Side-chain replacements in a minibinder against an FeS cluster biogenesis domain-containing protein

The target is an FeS cluster biogenesis domain-containing protein.

Target sequence: MKLTITDAALAQLKKVFPANSKLLLSFDDGVGPFSKVGVCSLDTSYDVIAVDKDAKVPDYDTKLSANSGDWYFKGYSKIYLDEDMKLDYKNNQVVLSGESGIMDSNIELKDLTKQSVE

Starting binder sequence: NNYNATPEEAKENRPAMKRVLRRIFKAFHRYDKTGDVQSLLNVIEILQEPDVQELIRRMSPEEILEVFMSLVFQ

The two are predicted to dock like this:
């Protein structure tokens, strides 16, 4: 499983996140406290989360091979991820794509480097 | 059932089926974690979407199973 980050996406990550952050590719599993009603809530959705380089994130137990940065994902989410993925930046949006097509056309970048995480 | 996929559309069938199956997997995961029966009913709603029905019509059961197996055993 491999993530290719374009130069445009890398520039955007560096603007938003502190240097040397631990990066998490998060699949939104739809079990949050504000569950939506209807089938649209079942569309696949992803986030990129930055945490402190020394943060303990035991649920993010699987290394994601990337051309830049220190990336992890939750092993159980593997069925929602493509084997070859790309992160790009277009029209002020971070886009995740892979062999299944566009996976998320507007990824949220969440900076949690100043929060207590496990 | 007179729809004939172009060669380009035939290549797109497998990625499109992956996206549909992932939505279904998410619904089962939500049911497993929350017990909300509406999540299971949403699977039926997904299968009733016109674009999903057309996709299923374009693919053989064997092709659908192959995509399913590729997701589960990747």
């Amino acid at each position: 499983m491999k993530l290719t980050i374009t130069d445009a996406a890398l520039a955007q990550l560096k603007k938003v996140f502190p240097a040397n952050s631990k990066l998490l590719l998060s699949f939104d599993d739809g079990v949050g406290p504000f569950s939506k009603v209807g089938v649209c809530s079942l569309d696949t959705s992803y986030d990129v989360i930055a945490v402190d380089k020394d943060a303990k994130v035991p649920d993010y137990d699987t290394k994601l091979s990337a051309n830049s940065g220190d990336w992890y994902f939750k092993g159980y989410s593997k069925i929602y991820l493509d084997e070859d993925m790309k992160l790009d930046y277009k029209n002020n949006q971070v886009v995740l794509s892979g062999e299944s097509g566009i996976m998320d056309s507007n990824i949220e970048l969440k900076d949690l480097t100043k929060q207590s995480v496990e | 059932n007179n729809y004939n996929a172009t060669p380009e559309e035939a290549k797109e069938n497998r990625p499109a089926m992956k996206r549909v199956l992932r939505r279904i997997f998410k619904a089962f995961h939500r049911y497993d974690k929350t017990g909300d029966v509406q999540s299971l009913l949403n699977v039926i709603e997904i299968l009733q979407e016109p674009d999903v029905q057309e996709l299923i019509r374009r693919m053989s059961p064997e092709e659908i199973l192959e995509v399913f197996m590729s997701l589960v055993f990747q």

Every binding outcome here is computed from predicted structures, and neither is measured.

Q: What is the predicted net effect on binding when the starting binder, the first reference, receives R23M, R30K and N42E?

A: A net loss in predicted binding, so the reference stays. In the reference, binder R23 forms a salt bridge with target D43, binder R30 hydrogen-bonds to the backbone of target G30, and binder N42 rests against target V39 and L42. The candidate cannot be placed reliably, so its contacts are unknown, although methionine lacks the charge for that salt bridge.

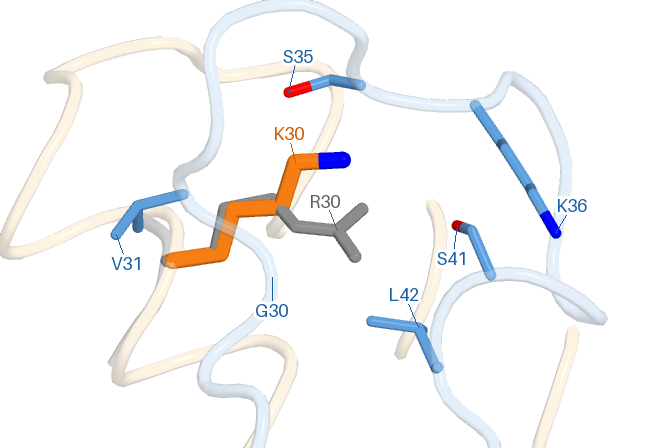
R30K, overlaid on the reference pose, near target G30, V31 and L42, with the old side chain gray, the new one orange and target residues blue. Only one of the repeated predictions is pictured each time, with dashes for its possible hydrogen bonds; some don't hold up in repeat predictions, and the text doesn't count them.

Q: Do E45M, L71I and V72I strengthen or weaken the modelled complex?

A: They strengthen it greatly in the prediction, and this candidate becomes the reference. Binder L71 only grazes target I79, whereas I71 packs against it. Binder M45 brushes target L42, where E45 has no stable contact, and binder position 72 makes none either way. Binder K18 also gains contact with target S100. A better hydrophobic fit may explain the gain, but no single replacement can take the credit.

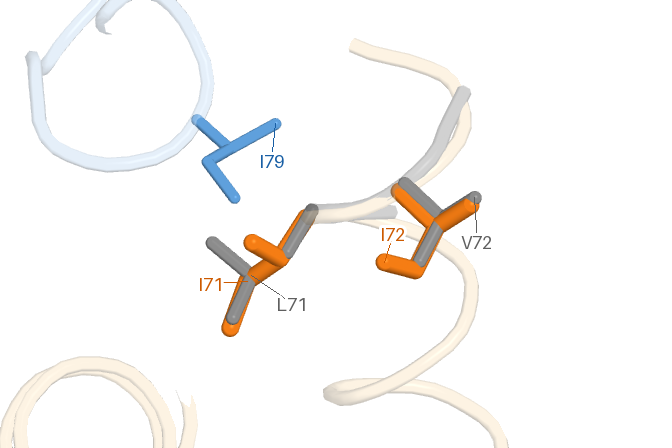
L71I and V72I, shown with target I79.

Q: Are A27Q and R58N favourable or unfavourable for predicted binding?

A: Favourable, and both carry forward into the new reference. Binder A27 has no lasting contact, while the longer Q27 hydrogen-bonds to the backbone of target S41. Binder position 58 has no steady partner before or after, so the new bond is the likelier cause, though it is not tested alone.

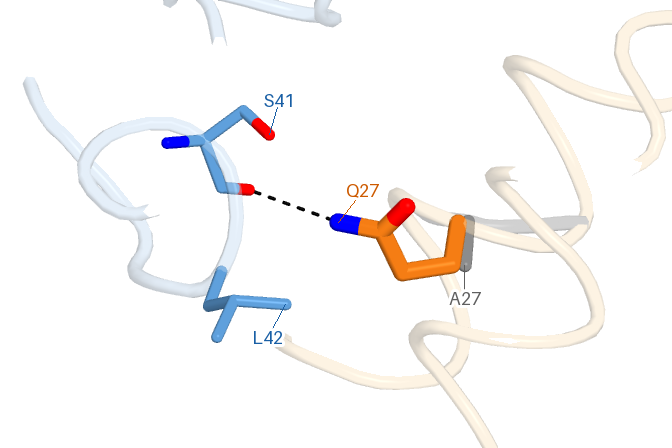
A27Q beside target S41 and L42.

Q: Is it true that P15T, R22K and K26E would leave binding unaffected?

A: No, predicted binding drops sharply. In the reference, binder P15 touches target S100. Binder R22 pairs with target D82, lies against target Y80 and L81, and hydrogen-bonds to target S100 and the backbones of target I79 and L81. Binder K26 lies against target F27 and D29 and bonds to the backbones of target S41 and D43. The candidate has no dependable pose. Lysine probably cannot reproduce arginine's spread of bonds, and glutamate may be repelled by the target's aspartates.

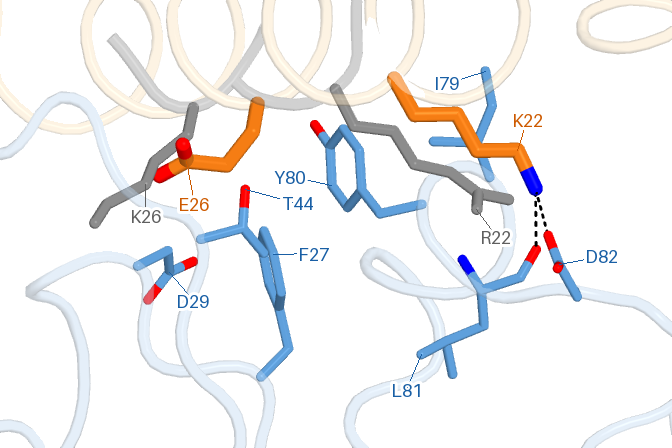
K26E and R22K among target F27, D29, Y80 and D82.

Q: What net effect on binding is expected from K18L and R22I?

A: A large predicted loss. Binder K18 and R22 both meet target S100 in the reference, but the candidate's placement is uncertain. Isoleucine offers neither charge nor side-chain hydrogen bonds, so it plausibly leaves target D82 and the nearby backbone without a partner.

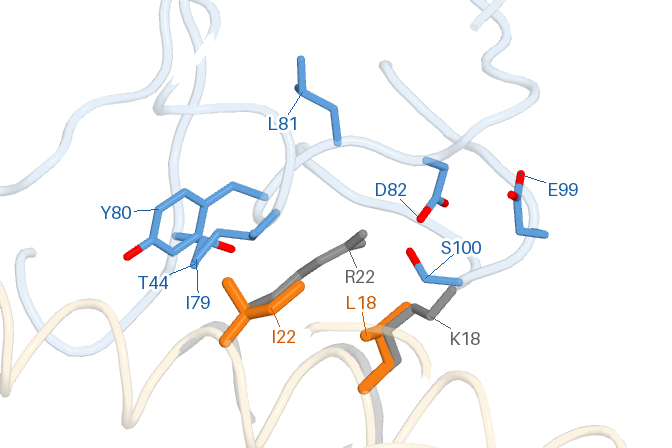
R22I and K18L, overlaid on the reference pose, near target Y80, D82 and S100.

Q: Do R22H and F25N strengthen or weaken the complex?

A: They are predicted to weaken it greatly, and no convincing arrangement emerges. Histidine is likely too short to span the partners of binder R22, while asparagine gives up the ring that binder F25 sets against target Y80.

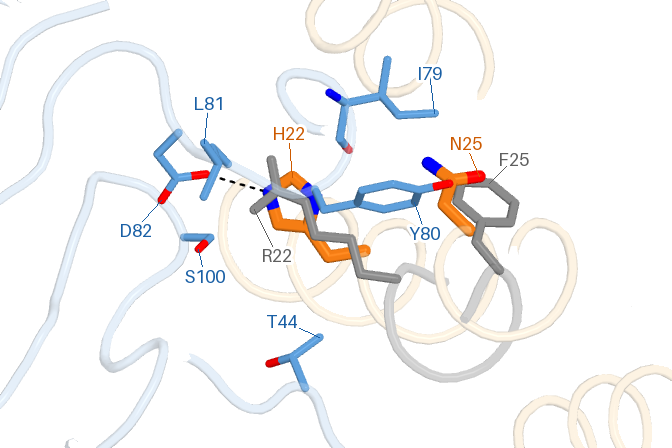
R22H and F25N with target I79, Y80, D82 and S100.

Q: Are K18H and F25A favourable or unfavourable for binding?

A: Strongly unfavourable, as modelled. Binder H18 still meets target S100, and binder A25 still touches target Y80, adding a hydrogen bond from its own backbone. Elsewhere, binder R19 and I71 stop packing against target S100 and I79 respectively, and binder H29 loses its bond to target D29. Removing the bulky ring may loosen the wider fit.

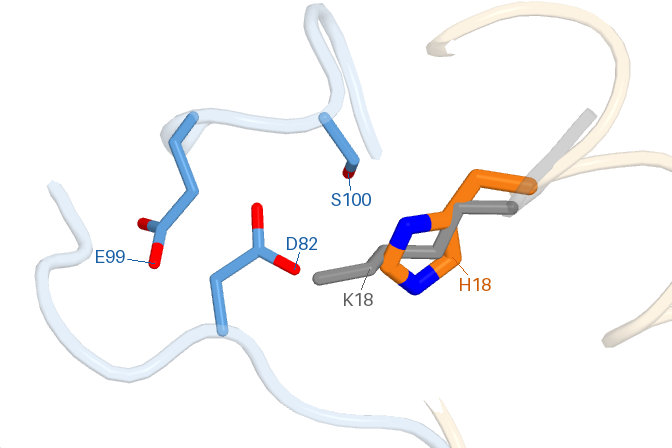
K18H near target D82, E99 and S100.

Q: Would R30A and Q74S leave binding unaffected?

A: No, computed binding falls steeply. Binder R30 bonds to the backbone of target G30 and lies along target G30 and V31, whereas A30 only skims target D29. Binder Q74 hydrogen-bonds with target K78 and L81, whereas S74 scarcely reaches the former. Binder K26 also loses its packing against target D29. Both new side chains seem too short.

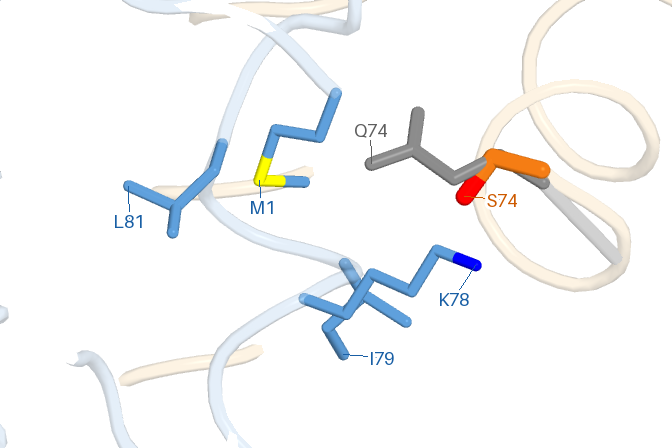
Q74S near target K78, I79 and L81.

Q: What is the net effect of giving the reference R22V, K26I and R30L?

A: A large loss in predicted binding, with no trustworthy pose. Each replacement trades a positive side chain that bonds to the target's backbone for a hydrocarbon, which probably suits these acidic loops poorly.

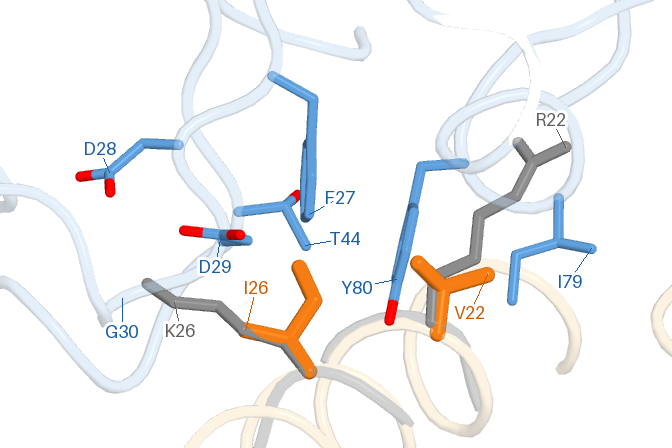
K26I and R22V, overlaid on the reference pose, near target F27, D29 and Y80.

Q: Do R19K and R30E strengthen or weaken the complex?

A: They weaken the modelled complex greatly. Binder K19 bonds to the backbone of target I102, where R19 uses that of target S100. Binder E30 gives up the bond to target G30 and puts a negative charge near target D29, suggesting repulsion. Binder H29 and T34 lose their hold on target D29 and V31, and new packing against target I79 and Y80 apparently fails to compensate.

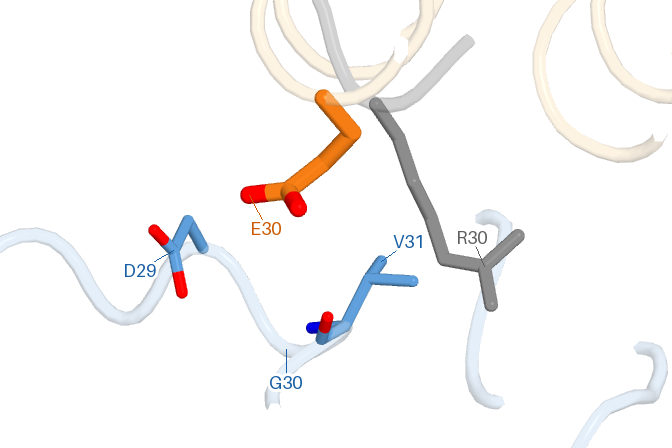
R30E beside target D29, G30 and V31.

Q: Is the combination of R22W, F25W and I71L favourable or unfavourable?

A: Strongly unfavourable for predicted binding. The candidate's contacts cannot be assigned. Tryptophan cannot supply the salt bridge from binder R22 to target D82, and the larger rings may crowd target Y80. I71L also restores the leucine that only grazes target I79 in the starting design.

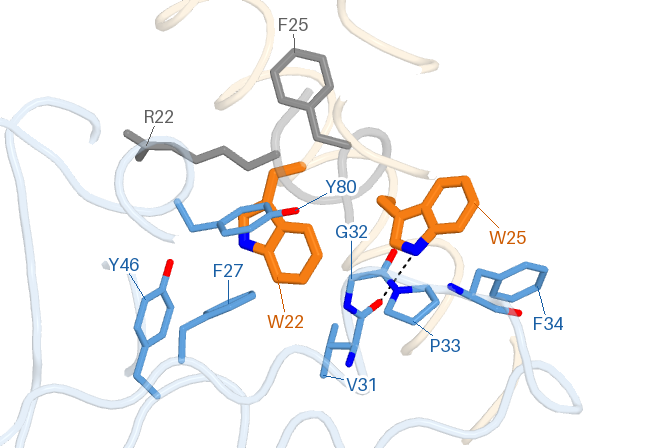
R22W and F25W with target F27, F34, Y46 and Y80.

Q: Is it true that R22Y, Q27M and K33A would make no difference to binding?

A: No, expected binding drops heavily, and the binder's position is unresolved. The replacements remove the arginine paired with target D82, the amide bonded to target S41 and the long side chain touching target V31. Any of these losses could contribute.

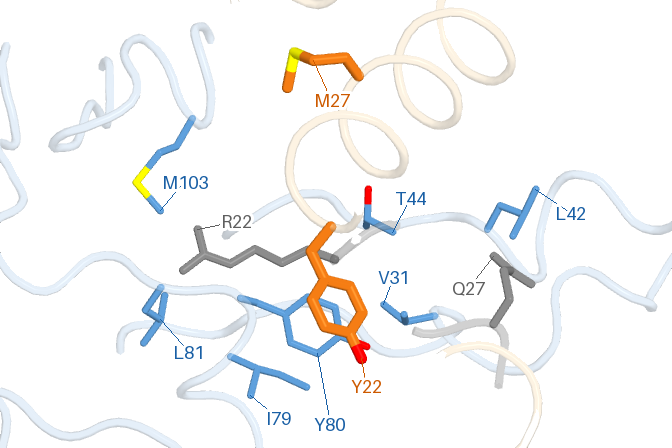
R22Y and Q27M with target V31, L42 and Y80.

Q: What is the net effect of Q48E, L55A and N58K on binding?

A: Essentially none is predicted, and the reference stays. These binder positions have no sustained contact with the target before or after, which probably explains their tolerance of changes in charge and size.

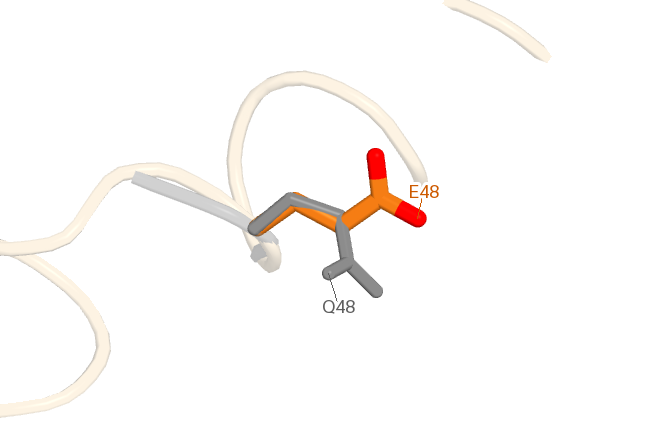
Q48E, with no target residue close enough to draw.

Q: Do K18Q and R23M strengthen or weaken the complex?

A: They weaken it greatly in the prediction, leaving no reliable pose. In the reference, binder K18 touches target S100, while binder R23 pairs with target D43 and bonds to the backbone of target L42. Methionine's side chain can replace neither polar interaction, a possible reason that both candidates carrying R23M fare worse.

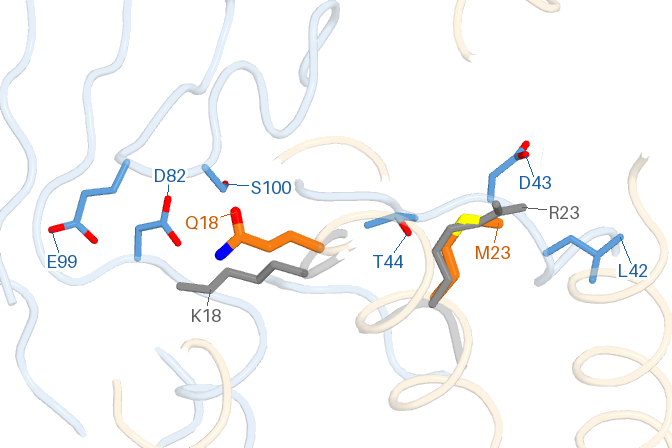
R23M and K18Q near target L42, D43 and S100.

Q: Are R30L and N42E favourable or unfavourable for binding?

A: Strongly unfavourable, as computed. The new contacts are uncertain, but leucine cannot make the bond from binder R30 to target G30. Binder N42 rests against target L42, and a negative charge may be unwelcome beside that hydrophobic side chain.

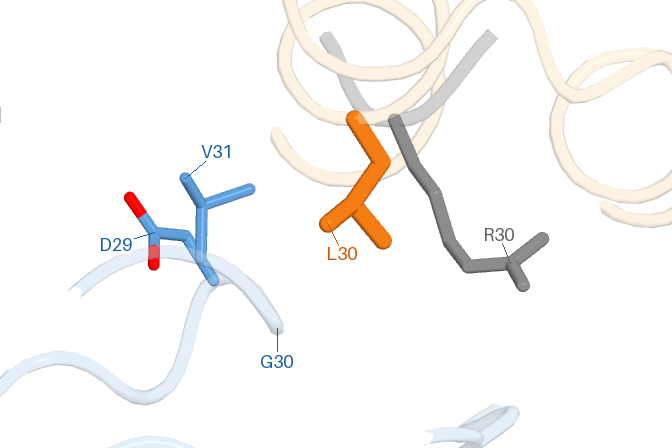
R30L with target D29, G30 and V31.

Q: Would binding be unaffected by F25L, R30K and I46A?

A: No, predicted binding falls sharply. Binder L25 keeps contact with target Y80 and adds a backbone hydrogen bond. Binder K30 touches target G30 but loses arginine's bond there and its contact with target V31, and binder A46 loses a faint contact with target L42. Binder R23 also loses its bond to target L42, while binder K26 gains one to target D28. Positive charge alone may be insufficient at binder position 30.

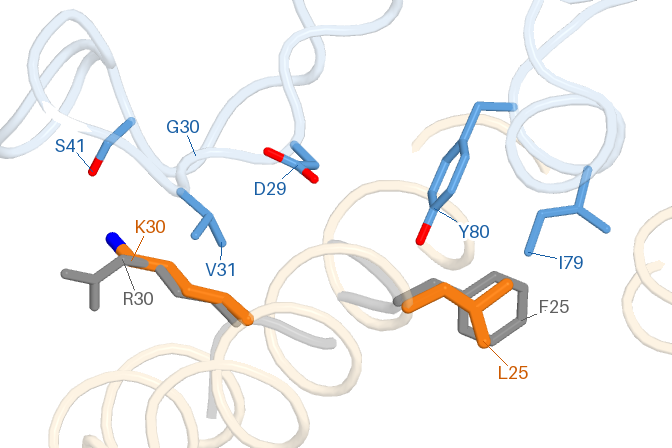
R30K and F25L near target G30, V31 and Y80.

Q: What net effect do R19T and K26F have on binding?

A: A large predicted loss. Binder T19 only brushes target S100, to which R19 hydrogen-bonds. Binder F26 packs against target F27, D29, D43 and T44 but lacks lysine's bonds to the backbone. Binder R30 shifts from target G30 to target G38 and V39, and binder R22 loses its bond to target S100. Extra packing seems a poor substitute for this polar network.

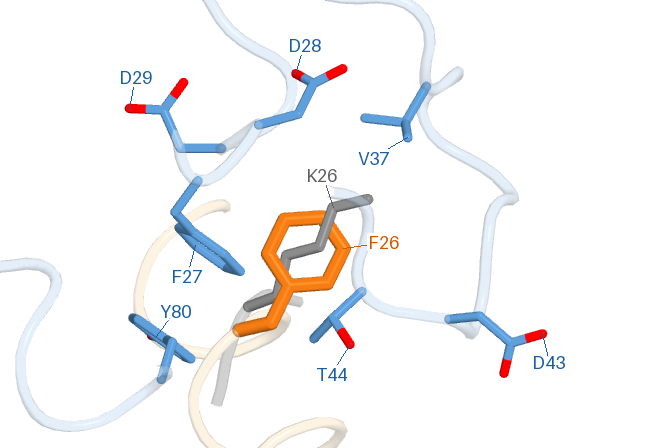
K26F among target F27, D29, D43 and T44.

Q: Do K26R and R30E strengthen or weaken the complex?

A: They are predicted to weaken it severely, with no clear placement. Arginine keeps the charge of binder K26 but may fit its site differently, and binder E30 may again be repelled by target D29. The effect of K26R alone is unknown.

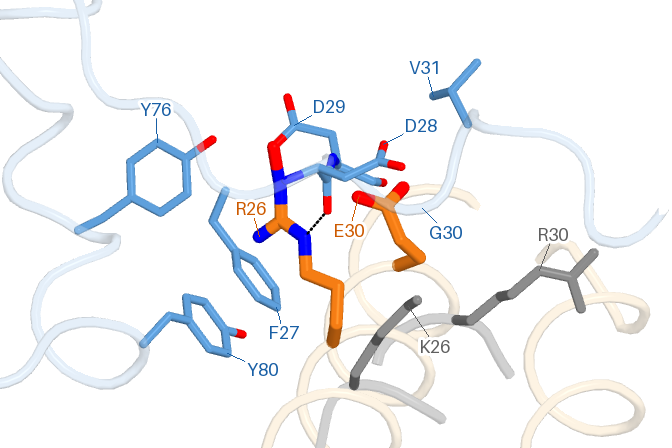
K26R and R30E with target F27, D28, D29 and V31.

Q: Are N42E and M45E favourable or unfavourable for binding?

A: Strongly unfavourable in the prediction. Binder E42 rests against target L42 as N42 does, while binder E45 loses methionine's light touch there. Binder R19 stops packing against target S100, and binder K26 gains a bond to target D28. These modest changes do not explain so large a loss, though added negative charge facing an acidic target may contribute.

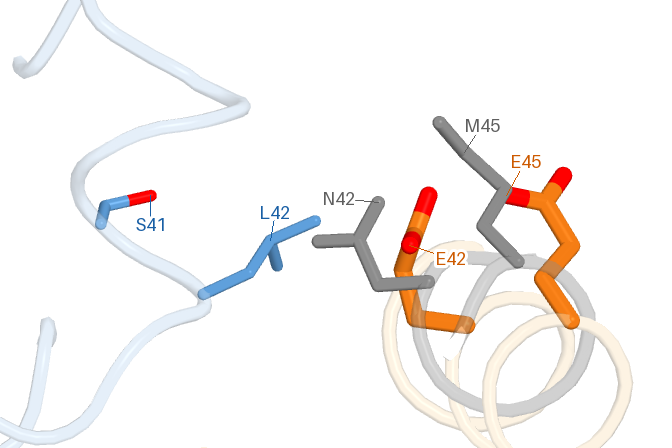
N42E and M45E near target S41 and L42.

The best design overall carries A27Q, E45M, R58N, L71I and V72I. It has a confidently modelled interface and is predicted to bind far better than the start.

Final binder sequence: NNYNATPEEAKENRPAMKRVLRRIFKQFHRYDKTGDVQSLLNVIMILQEPDVQELIRNMSPEEILEVFMSIIFQ

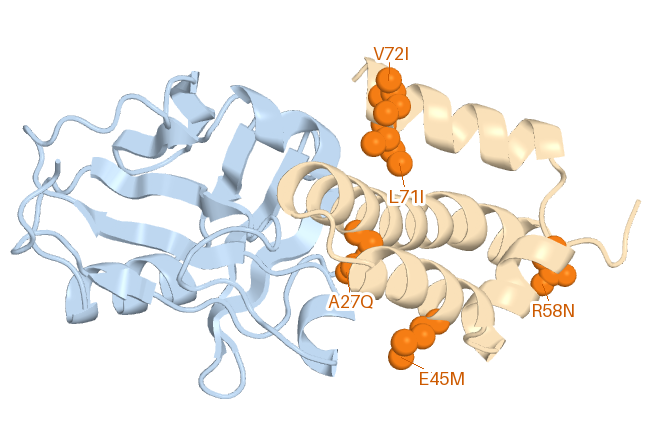
The whole final complex, with the target pale blue, the binder pale orange and side chains that differ from the start as orange spheres.

The predictions favour a binder whose first helix offers long, positive hydrogen-bond donors to the target's acidic loops and exposed backbone. Binder R22 serves target D82 and its neighbours, binder R23 pairs with target D43, binder K26 sits by target F27 and D29, and binder R19 and R30 reach the backbones of target S100 and G30. They also favour amides at binder Q27 and Q74, an aromatic F25 against target Y80, and hydrophobic binder I71 and M45 beside target I79 and L42.

The predictions disfavour shortening or neutralising those donors, placing glutamate at binder positions 26, 30, 42 or 45, and assuming that lysine can stand in for arginine. Binder positions 48, 55 and 58 appear tolerant. Because every candidate combines replacements, each preference at a single position remains an inference.